A lysine on an exposed strand was the most distinctive residue of this site on bacterial Stage V sporulation protein S. It offered a partner backbone hydrogen bonds, a hydrocarbon stem and a charged tip. The partner was an 87-residue minibinder, varied by swaps that a script chose and applied to the running best. Every structure and change in binding described here was predicted, and none was measured.

Target sequence: MEKVLKVSSKSNPASVAGAIAGIIHERGNTEIQVIGAGALNQAIKAIAIARGFVAPSGINLVFIPAFRDVKVNNESRTAIKLIINSRKRR

Starting binder sequence: MELYDYRAYIRLRIEDEDGNVEYEEIAVSVQAPSIEDVPDEVIEELKNLGYDPEDYDKGNLKILKVYRYDEDDNVLEEYDNVEVKYR

In silico complex, binder last:
């Protein structure tokens, strides 16, 4: 199943990190969508924590930020997409 | 009160202004004291994400899968098709 993990400014970074790790173990990649600086902060913290969660499995996480226009309530908004991929450590 | 970490996979039925129906599948992370509280926490996170109330109103929100996990991302519990109760 392809799922976008959506993160808000109220999300708990450690909880989001567990979600990232779970999806990475399931599929090897995921995508996070955030709107606004607060949500971005939580997502970046979560990625940093998730690297620790997946390191024992031999996984190193990387991400690429990209802009994405989305519609929220029929209005265009600019989101940031964090494209997360796993790489084998070695 | 002790909170547990849950990852929920959900589906939203979203109707646009032209009456077209689109299904959106997303994942969210929530903290809750038990699985019984997860639907309410999912709804609260959808509010934080900016969804309209109609997007998670009766029948439009389905919680397809929920995992409970520990600090090491081990899955401790798994639930399918968690019922959403509307109040």
């Amino acid at each position: 199943m392809e799922k976008v993990l959506k993160v808000s400014s109220k999300s708990n970074p450690a909880s989001v990190a567990g979600a990232i790790a779970g999806i990475i173990h399931e599929r090897g990649n995921t995508e996070i969508q955030v709107i606004g600086a607060g949500a971005l902060n939580q997502a970046i913290k979560a990625i940093a924590i998730a690297r620790g969660f997946v390191a024992p499995s031999g996984i190193n996480l990387v991400f690429i930020p990209a802009f994405r226009d989305v519609k929220v309530n029929n209005e265009s908004r600019t989101a940031i997409k964090l494209i997360i991929n796993s790489r084998k450590r070695r | 009160m002790e909170l547990y970490d849950y990852r929920a996979y959900i589906r939203l039925r979203i109707e646009d202004e032209d009456g077209n129906v689109e299904y959106e599948e997303i994942a969210v992370s929530v903290q809750a004291p038990s699985i019984e509280d997860v639907p309410d926490e999912v709804i609260e996170e959808l509010k934080n994400l900016g969804y309209d109330p109609e997007d998670y109103d009766k029948g439009n929100l389905k919680i397809l899968k929920v995992y409970r996990y520990d600090e090491d991302d081990n899955v401790l519990e798994e639930y399918d098709n968690v019922e959403v109760k509307y109040r």

That lysine was target Lys6. Ala27, on the binder's second strand, paired backbone to backbone with it and with target Val4, while binder Glu24, Ile26, Leu49 and Tyr51 also gathered around the lysine. Other side chains of the binder's sheet met the target helix that ran from Ser15 through Glu26.

## Step 1: Asp5 and Ile26

With the starting design as the baseline, Asp5 to Thr and Ile26 to Leu lowered predicted affinity. Asp5, on the first strand, had hydrogen-bonded to target Ser15, and Ile26, on the second, had rested against target Lys6. The variant could not be placed reliably, so its contacts offered no explanation. Both swaps were dropped.

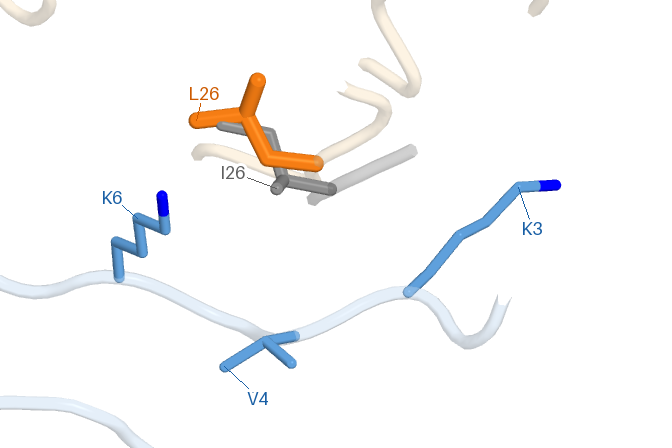
Ile26 to Leu, with the old side chain in gray, the new one in orange, and target Lys3, Val4 and Lys6 in blue. Throughout, dashed lines are the polar contacts of just the one model drawn; the text counts only contacts that most of the models share.

## Step 2: Tyr9 and Asp52

For Tyr9 to Phe with Asp52 to Gln, the prediction was that binding held. Without its hydroxyl, the first-strand ring lost a hydrogen bond to target Glu26 and traded target Lys3 for Glu2. In a loop, Gln52 still touched target Asn73 but lacked the aspartate's hydrogen bond. Neither bond appeared essential, and the starting design stayed.

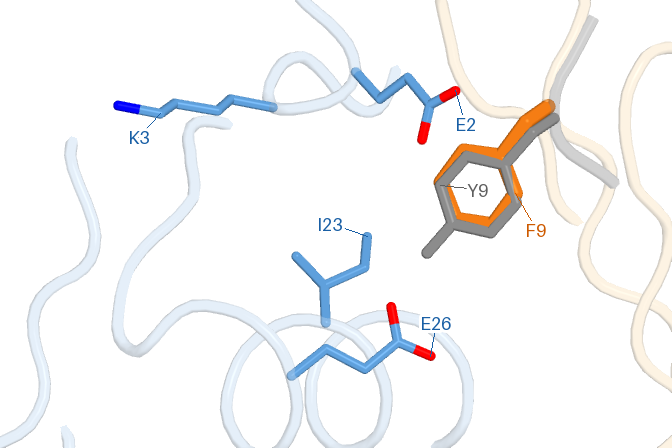
Tyr9 to Phe, with target Glu2, Lys3, Ile23 and Glu26.

## Step 3: Asp73

With Asp73 to Gly applied, modelled binding was greatly enhanced. This loop aspartate had lain against target Ala21 and hydrogen-bonded to target His25, whereas glycine only grazed Gly18 and Gly22 on the same helix. Plausibly, holding a carboxylate against so flat and nonpolar a surface had cost more than the hydrogen bond repaid, or glycine let the loop relax. The variant became the running best.

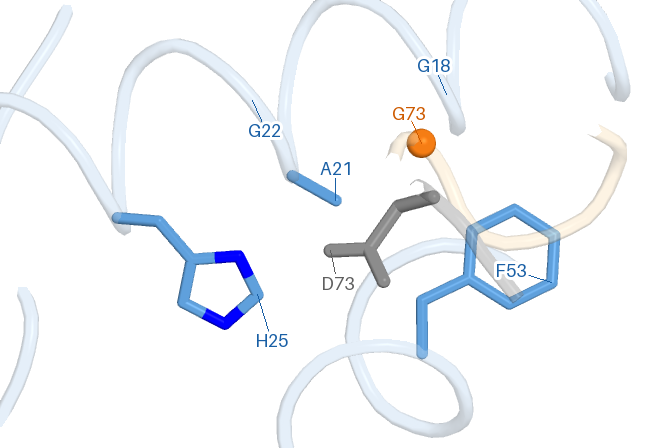
Asp73 to Gly, with target Gly18, Ala21, Gly22, His25 and Phe53.

## Step 4: Ile26 and Asp72

Next came Ile26 to Phe and Asp72 to Tyr, and predicted affinity improved. Phe26 lay against target Lys6, as isoleucine had. In the loop, Tyr72 settled against target Phe53, which aspartate had scarcely reached, while binder Glu25 lost its salt bridge to target Lys3. Aromatic rings suit both a lysine stem and another ring, so either swap could have helped. Both were carried forward.

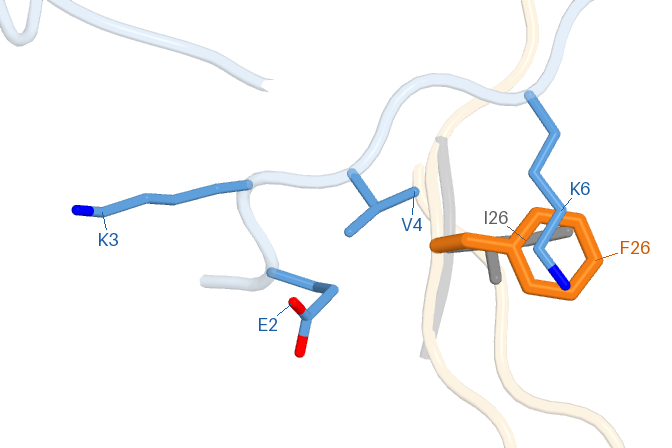
Ile26 to Phe, with target Glu2, Lys3, Val4 and Lys6.

## Step 5: Tyr9 and Phe26

The computed outcome of Tyr9 to Phe and Phe26 to Tyr was a loss of binding. The ring at position 9 moved from target Met1 to Glu2, and Tyr26 touched target Val4 as well as Lys6. The new hydroxyl found no partner on the target and may have been costly to bury, but the contacts did not settle the cause. Neither swap was kept.

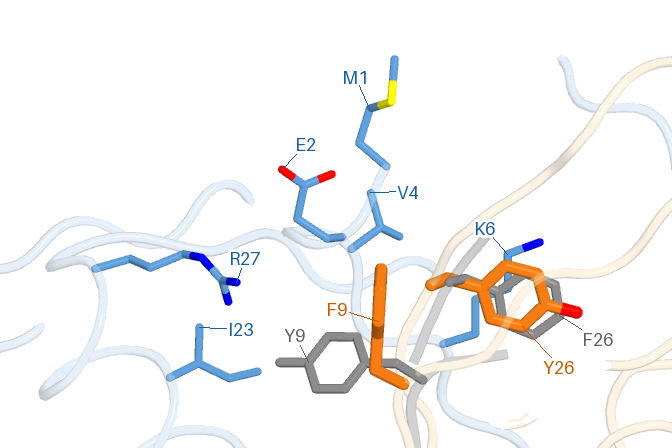
Tyr9 to Phe and Phe26 to Tyr, with target Met1, Glu2, Val4 and Lys6.

## Step 6: Ala27 and Val28

Carrying Ala27 to Leu and Val28 to Trp, the binder was predicted to interact far more weakly than the running best. Ala27 had made the backbone pairing and nestled against target Leu5, while Val28 had only brushed that strand. No dependable arrangement emerged for the variant, which was discarded. The added bulk may have held the two strands apart.

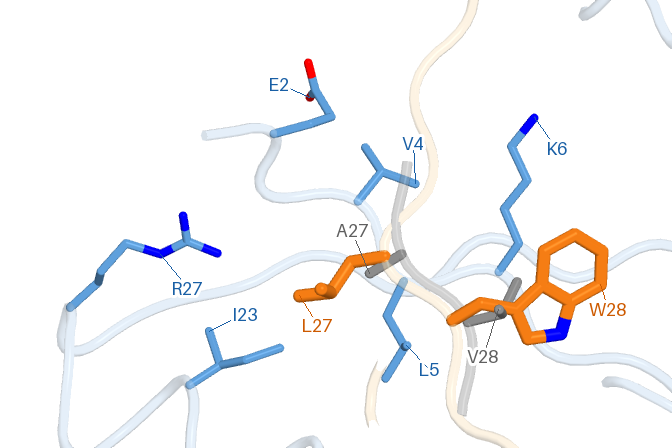
Ala27 to Leu and Val28 to Trp, overlaid on the earlier design's pose, with target Val4, Leu5 and Lys6.

## Step 7: Glu45 and Tyr72

Relative to the running best, Glu45 to Arg and Tyr72 to Leu sharply lowered predicted affinity. From the binder's helix, Glu45 had hydrogen-bonded to target Ser8 and Ser11, and Tyr72 had met target Phe53. Arginine cannot accept hydrogen bonds as a carboxylate does, and leucine has no ring. Either might have mattered, but the variant's position was too uncertain to tell, and it was set aside.

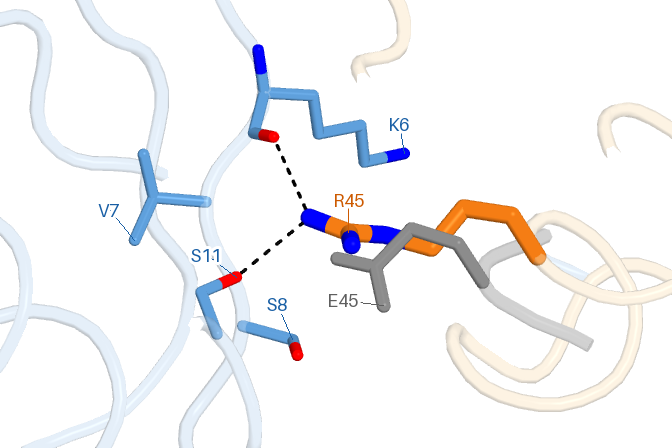
Glu45 to Arg, with target Lys6, Val7, Ser8 and Ser11.

## Step 8: Glu24 and Asn48

For Glu24 to Tyr with Asn48 to Thr, the prediction was that binding worsened greatly. Glu24 had formed a salt bridge with target Lys6, and Asn48, on the helix, had leaned on target Lys10. Removing the charge beside Lys6 was one possible cause, although the swaps were not separated and no trustworthy complex resulted. The running best stood.

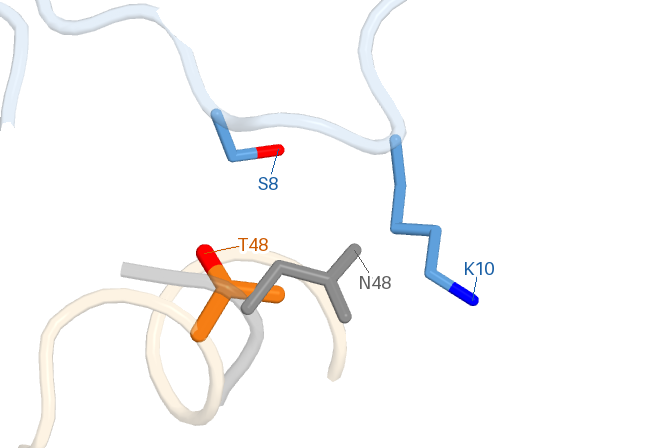
Asn48 to Thr, overlaid on the earlier design's pose, with target Ser8 and Lys10.

## Step 9: Asp5

With Asp5 to Asn applied, modelled binding was maintained. The amide reproduced the aspartate's packing and hydrogen bond with target Ser15, suggesting that a polar group of this size served whether charged or not. Asp5 was retained.

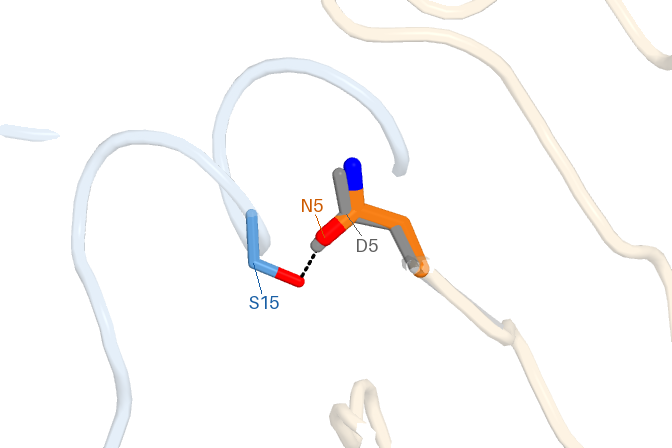
Asp5 to Asn, with target Ser15.

## Step 10: Tyr51

Next came Tyr51 to Leu, and predicted affinity stayed level. This loop tyrosine had hydrogen-bonded to target Lys6 and touched target Val72, whereas leucine only skimmed target Asn73. A new backbone hydrogen bond from binder Asp52 to that asparagine may have compensated. The swap was not adopted.

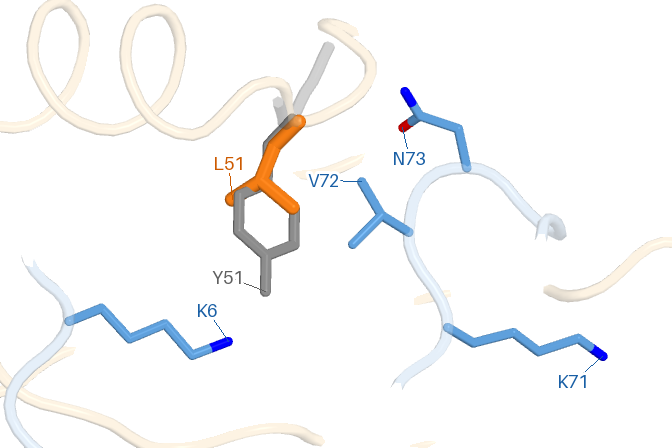
Tyr51 to Leu, with target Lys6, Lys71, Val72 and Asn73.

## Step 11: Glu15 and Glu25

The computed outcome of Glu15 to Ala and Glu25 to Tyr was no real change in binding. On the first strand, position 15 kept its backbone hydrogen bond to target Asn74, which needed no glutamate side chain. On the second, Tyr25 took over the contact with target Glu2. Both glutamates remained in the running best.

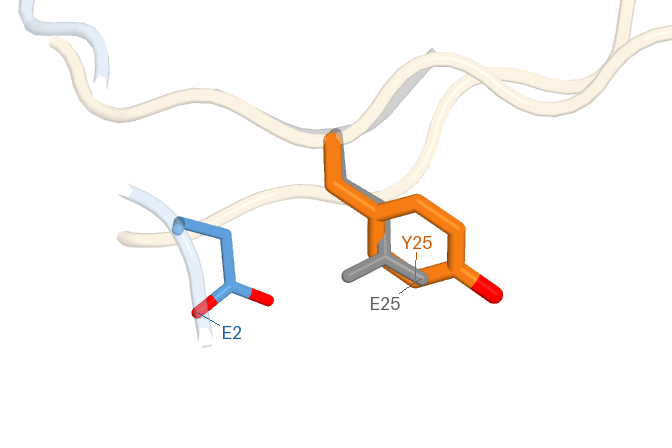
Glu25 to Tyr, with target Glu2.

## Step 12: Ile14

Carrying Ile14 to Leu, the binder matched the running best in predicted strength. The first-strand isoleucine had hardly reached target Asn74, and leucine made no lasting contact. Binder Asp52 gained hydrogen bonds to target Asn73 while binder Glu15 lost its bond to Asn74, shifts that perhaps cancelled. Ile14 stayed.

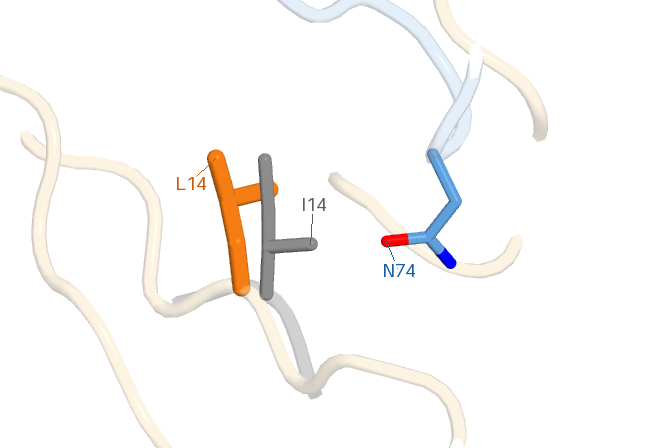
Ile14 to Leu, with target Asn74.

## Step 13: Gln31 and Val75

Against the running best, Gln31 to Tyr and Val75 to Arg greatly lowered predicted affinity. On the second strand, Tyr31 met target Asn12 and Ser15 as glutamine had, and in the loop Arg75 gained a salt bridge to target Glu26. Binder Tyr69, however, lost its hydrogen bonds to target Ser15. The larger side chains may have disturbed the fit along the target helix, though the contacts hardly explained so large a loss. Both were dropped.

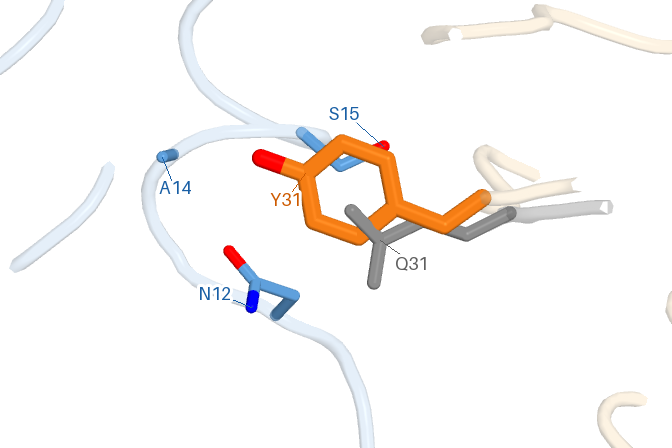
Gln31 to Tyr, with target Asn12, Ala14 and Ser15.

## Step 14: Lys65

For Lys65 to Ile, the prediction was that binding held. The third-strand lysine had touched target Met1, and isoleucine found no regular partner. Meanwhile, binder Glu25 regained its salt bridge to target Lys3. Contacts at this end of the target seemed readily exchanged, and the swap was left out.

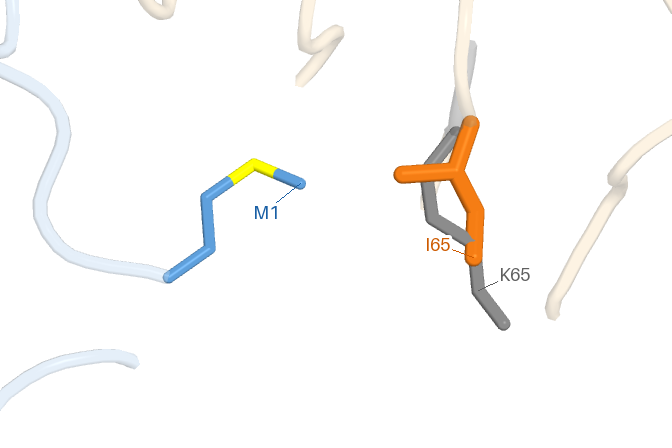
Lys65 to Ile, with target Met1.

## Step 15: Ser29 and Asp52

With Ser29 to Val and Asp52 to Lys applied, modelled binding was enhanced. In the running best, Ser29 had touched only target Val16, whereas valine also reached target Leu5 and Ser15. A branched, nonpolar side chain suits both a strand and such a hydrophobic patch. Lys52 lay against target Asn73, which aspartate had by then only grazed, so the gain could not be assigned to one swap. Both entered the running best.

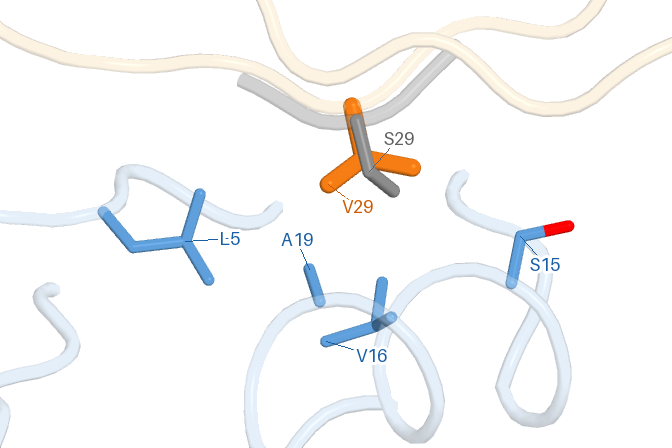
Ser29 to Val, with target Leu5, Ser15, Val16 and Ala19.

## Step 16: Glu22 and Tyr69

Next came Glu22 to Ser and Tyr69 to Phe, and predicted affinity was maintained. Position 22 had no persistent target contact in either form. On the third strand, Phe69 gave up the hydrogen bond to the backbone of target Ser15 but covered that residue, Gly18 and Ala19. The ring thus seemed sufficient without its hydroxyl. The running best was unchanged.

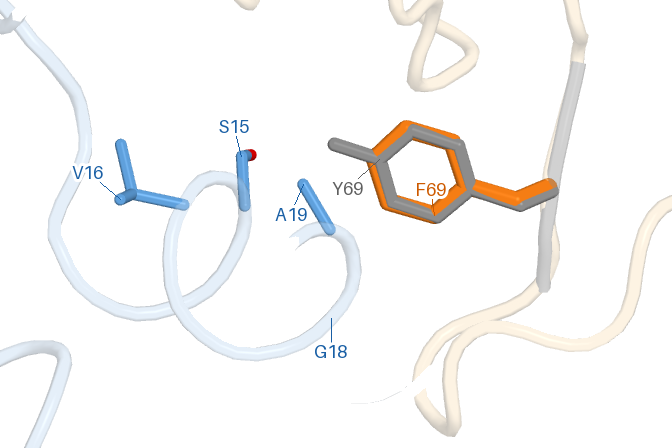
Tyr69 to Phe, with target Ser15, Val16, Gly18 and Ala19.

## Step 17: Glu15 and Val29

The computed outcome of Glu15 to Ala and Val29 to Met was a loss of binding. Ala15 again preserved the backbone bond to target Asn74. Met29 kept the valine's contacts and extended to target Ala19, while binder Arg7 paired with target Glu2 but also neared the like charge of target Arg27. Methionine may have overfilled the patch, although it was never tried alone. Neither swap was kept.

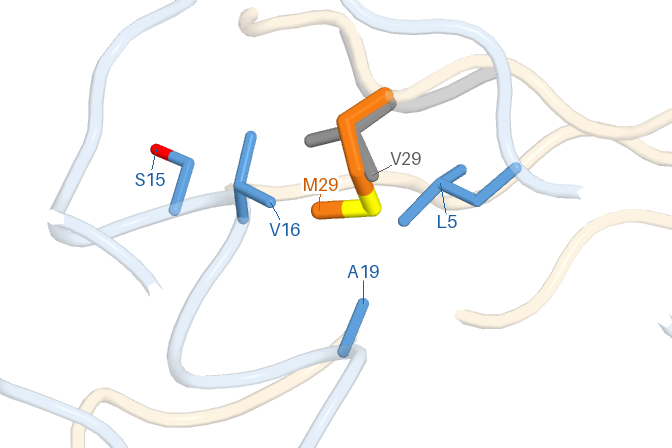
Val29 to Met, with target Leu5, Ser15, Val16 and Ala19.

## Step 18: Asn48 and Leu49

Carrying Asn48 to Asp and Leu49 to Glu, the binder formed a weaker predicted interaction than the running best. These helix positions kept their packing against target Lys10, Lys6 and Ser8, and Glu49 added hydrogen bonds to the backbone of target Val7 and Ser8. Binder Glu54 and Asp55, however, lost theirs to target Asn73. Stripping water from the new carboxylates may also have cost more than it returned. The pair was rejected.

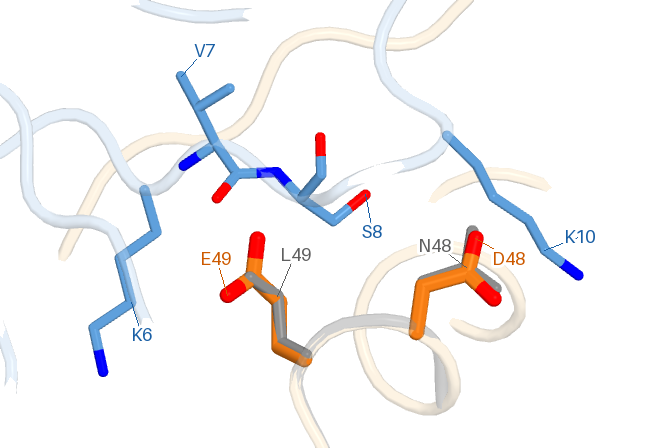
Leu49 to Glu and Asn48 to Asp, with target Lys6, Val7, Ser8 and Lys10.

## Step 19: Arg7 and Asn48

With the running best as the baseline, Arg7 to Trp and Asn48 to Trp lowered predicted affinity. On the first strand, Arg7 had touched target Ile23 and formed a salt bridge with target Glu26. Trp7 spread over target Ala19, Gly22 and Ile23 but could not pair with the charge, and Trp48 kept the contact with target Lys10. Broader packing may not have repaid the lost bridge, though either swap could have been responsible. Both were dropped.

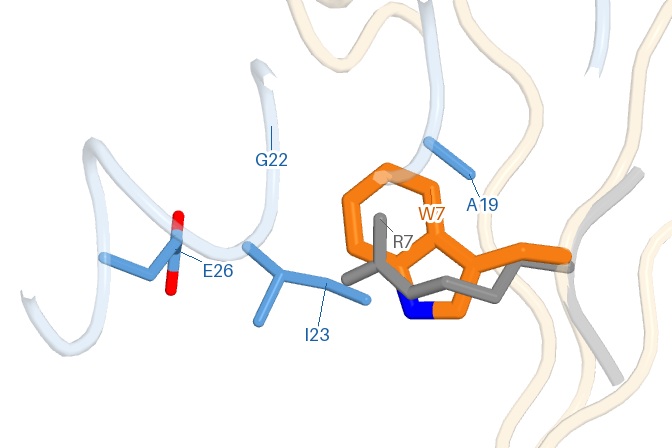
Arg7 to Trp, with target Ala19, Gly22, Ile23 and Glu26.

## The resulting design

The best design overall came from step 15 and was predicted to bind far better than the start, with a confidently modelled interface. It carried Ile26 to Phe, Ser29 to Val, Asp52 to Lys, Asp72 to Tyr and Asp73 to Gly.

Final binder sequence: MELYDYRAYIRLRIEDEDGNVEYEEFAVVVQAPSIEDVPDEVIEELKNLGYKPEDYDKGNLKILKVYRYDEYGNVLEEYDNVEVKYR

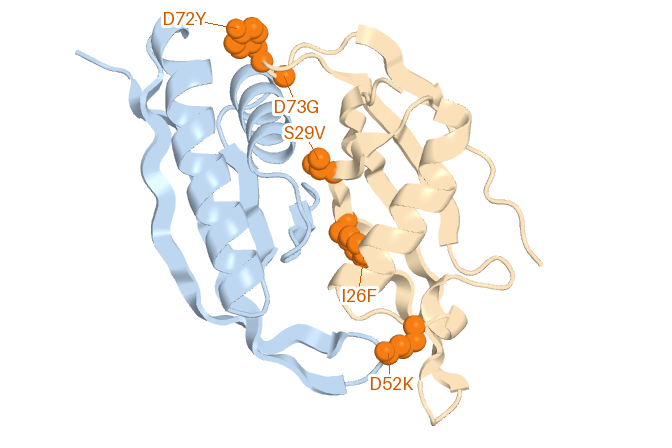
The final complex, with the target in pale blue, the binder in pale orange, and side chains that differ from the start as orange spheres.

The predictions favored a binder that paired its second strand with target Val4 and Lys6 through a small residue at position 27, and surrounded that lysine with an acid at 24, phenylalanine at 26 and leucine at 49. The favored designs also kept binder Glu45 at target Ser8 and Ser11, and binder Arg7 at target Glu26.

Along the target helix, the clearest preference was for glycine over aspartate at binder position 73. Other preferences rested on paired swaps: a compact hydrophobic residue at 29, a ring at 72 against target Phe53, and either tyrosine or phenylalanine at 69. Binder position 5 accepted an acid or its amide, and positions 14, 51 and 65 tolerated the swaps tried.

The predictions disfavored variants with bulk at binder positions 27 to 29, tyrosine at 31 together with arginine at 75, acids at 48 and 49, or loss of the original charge at 7, 24 or 45. On this surface, added contacts were no guarantee of stronger predicted binding, and a close fit with matched polarity appeared to count for more.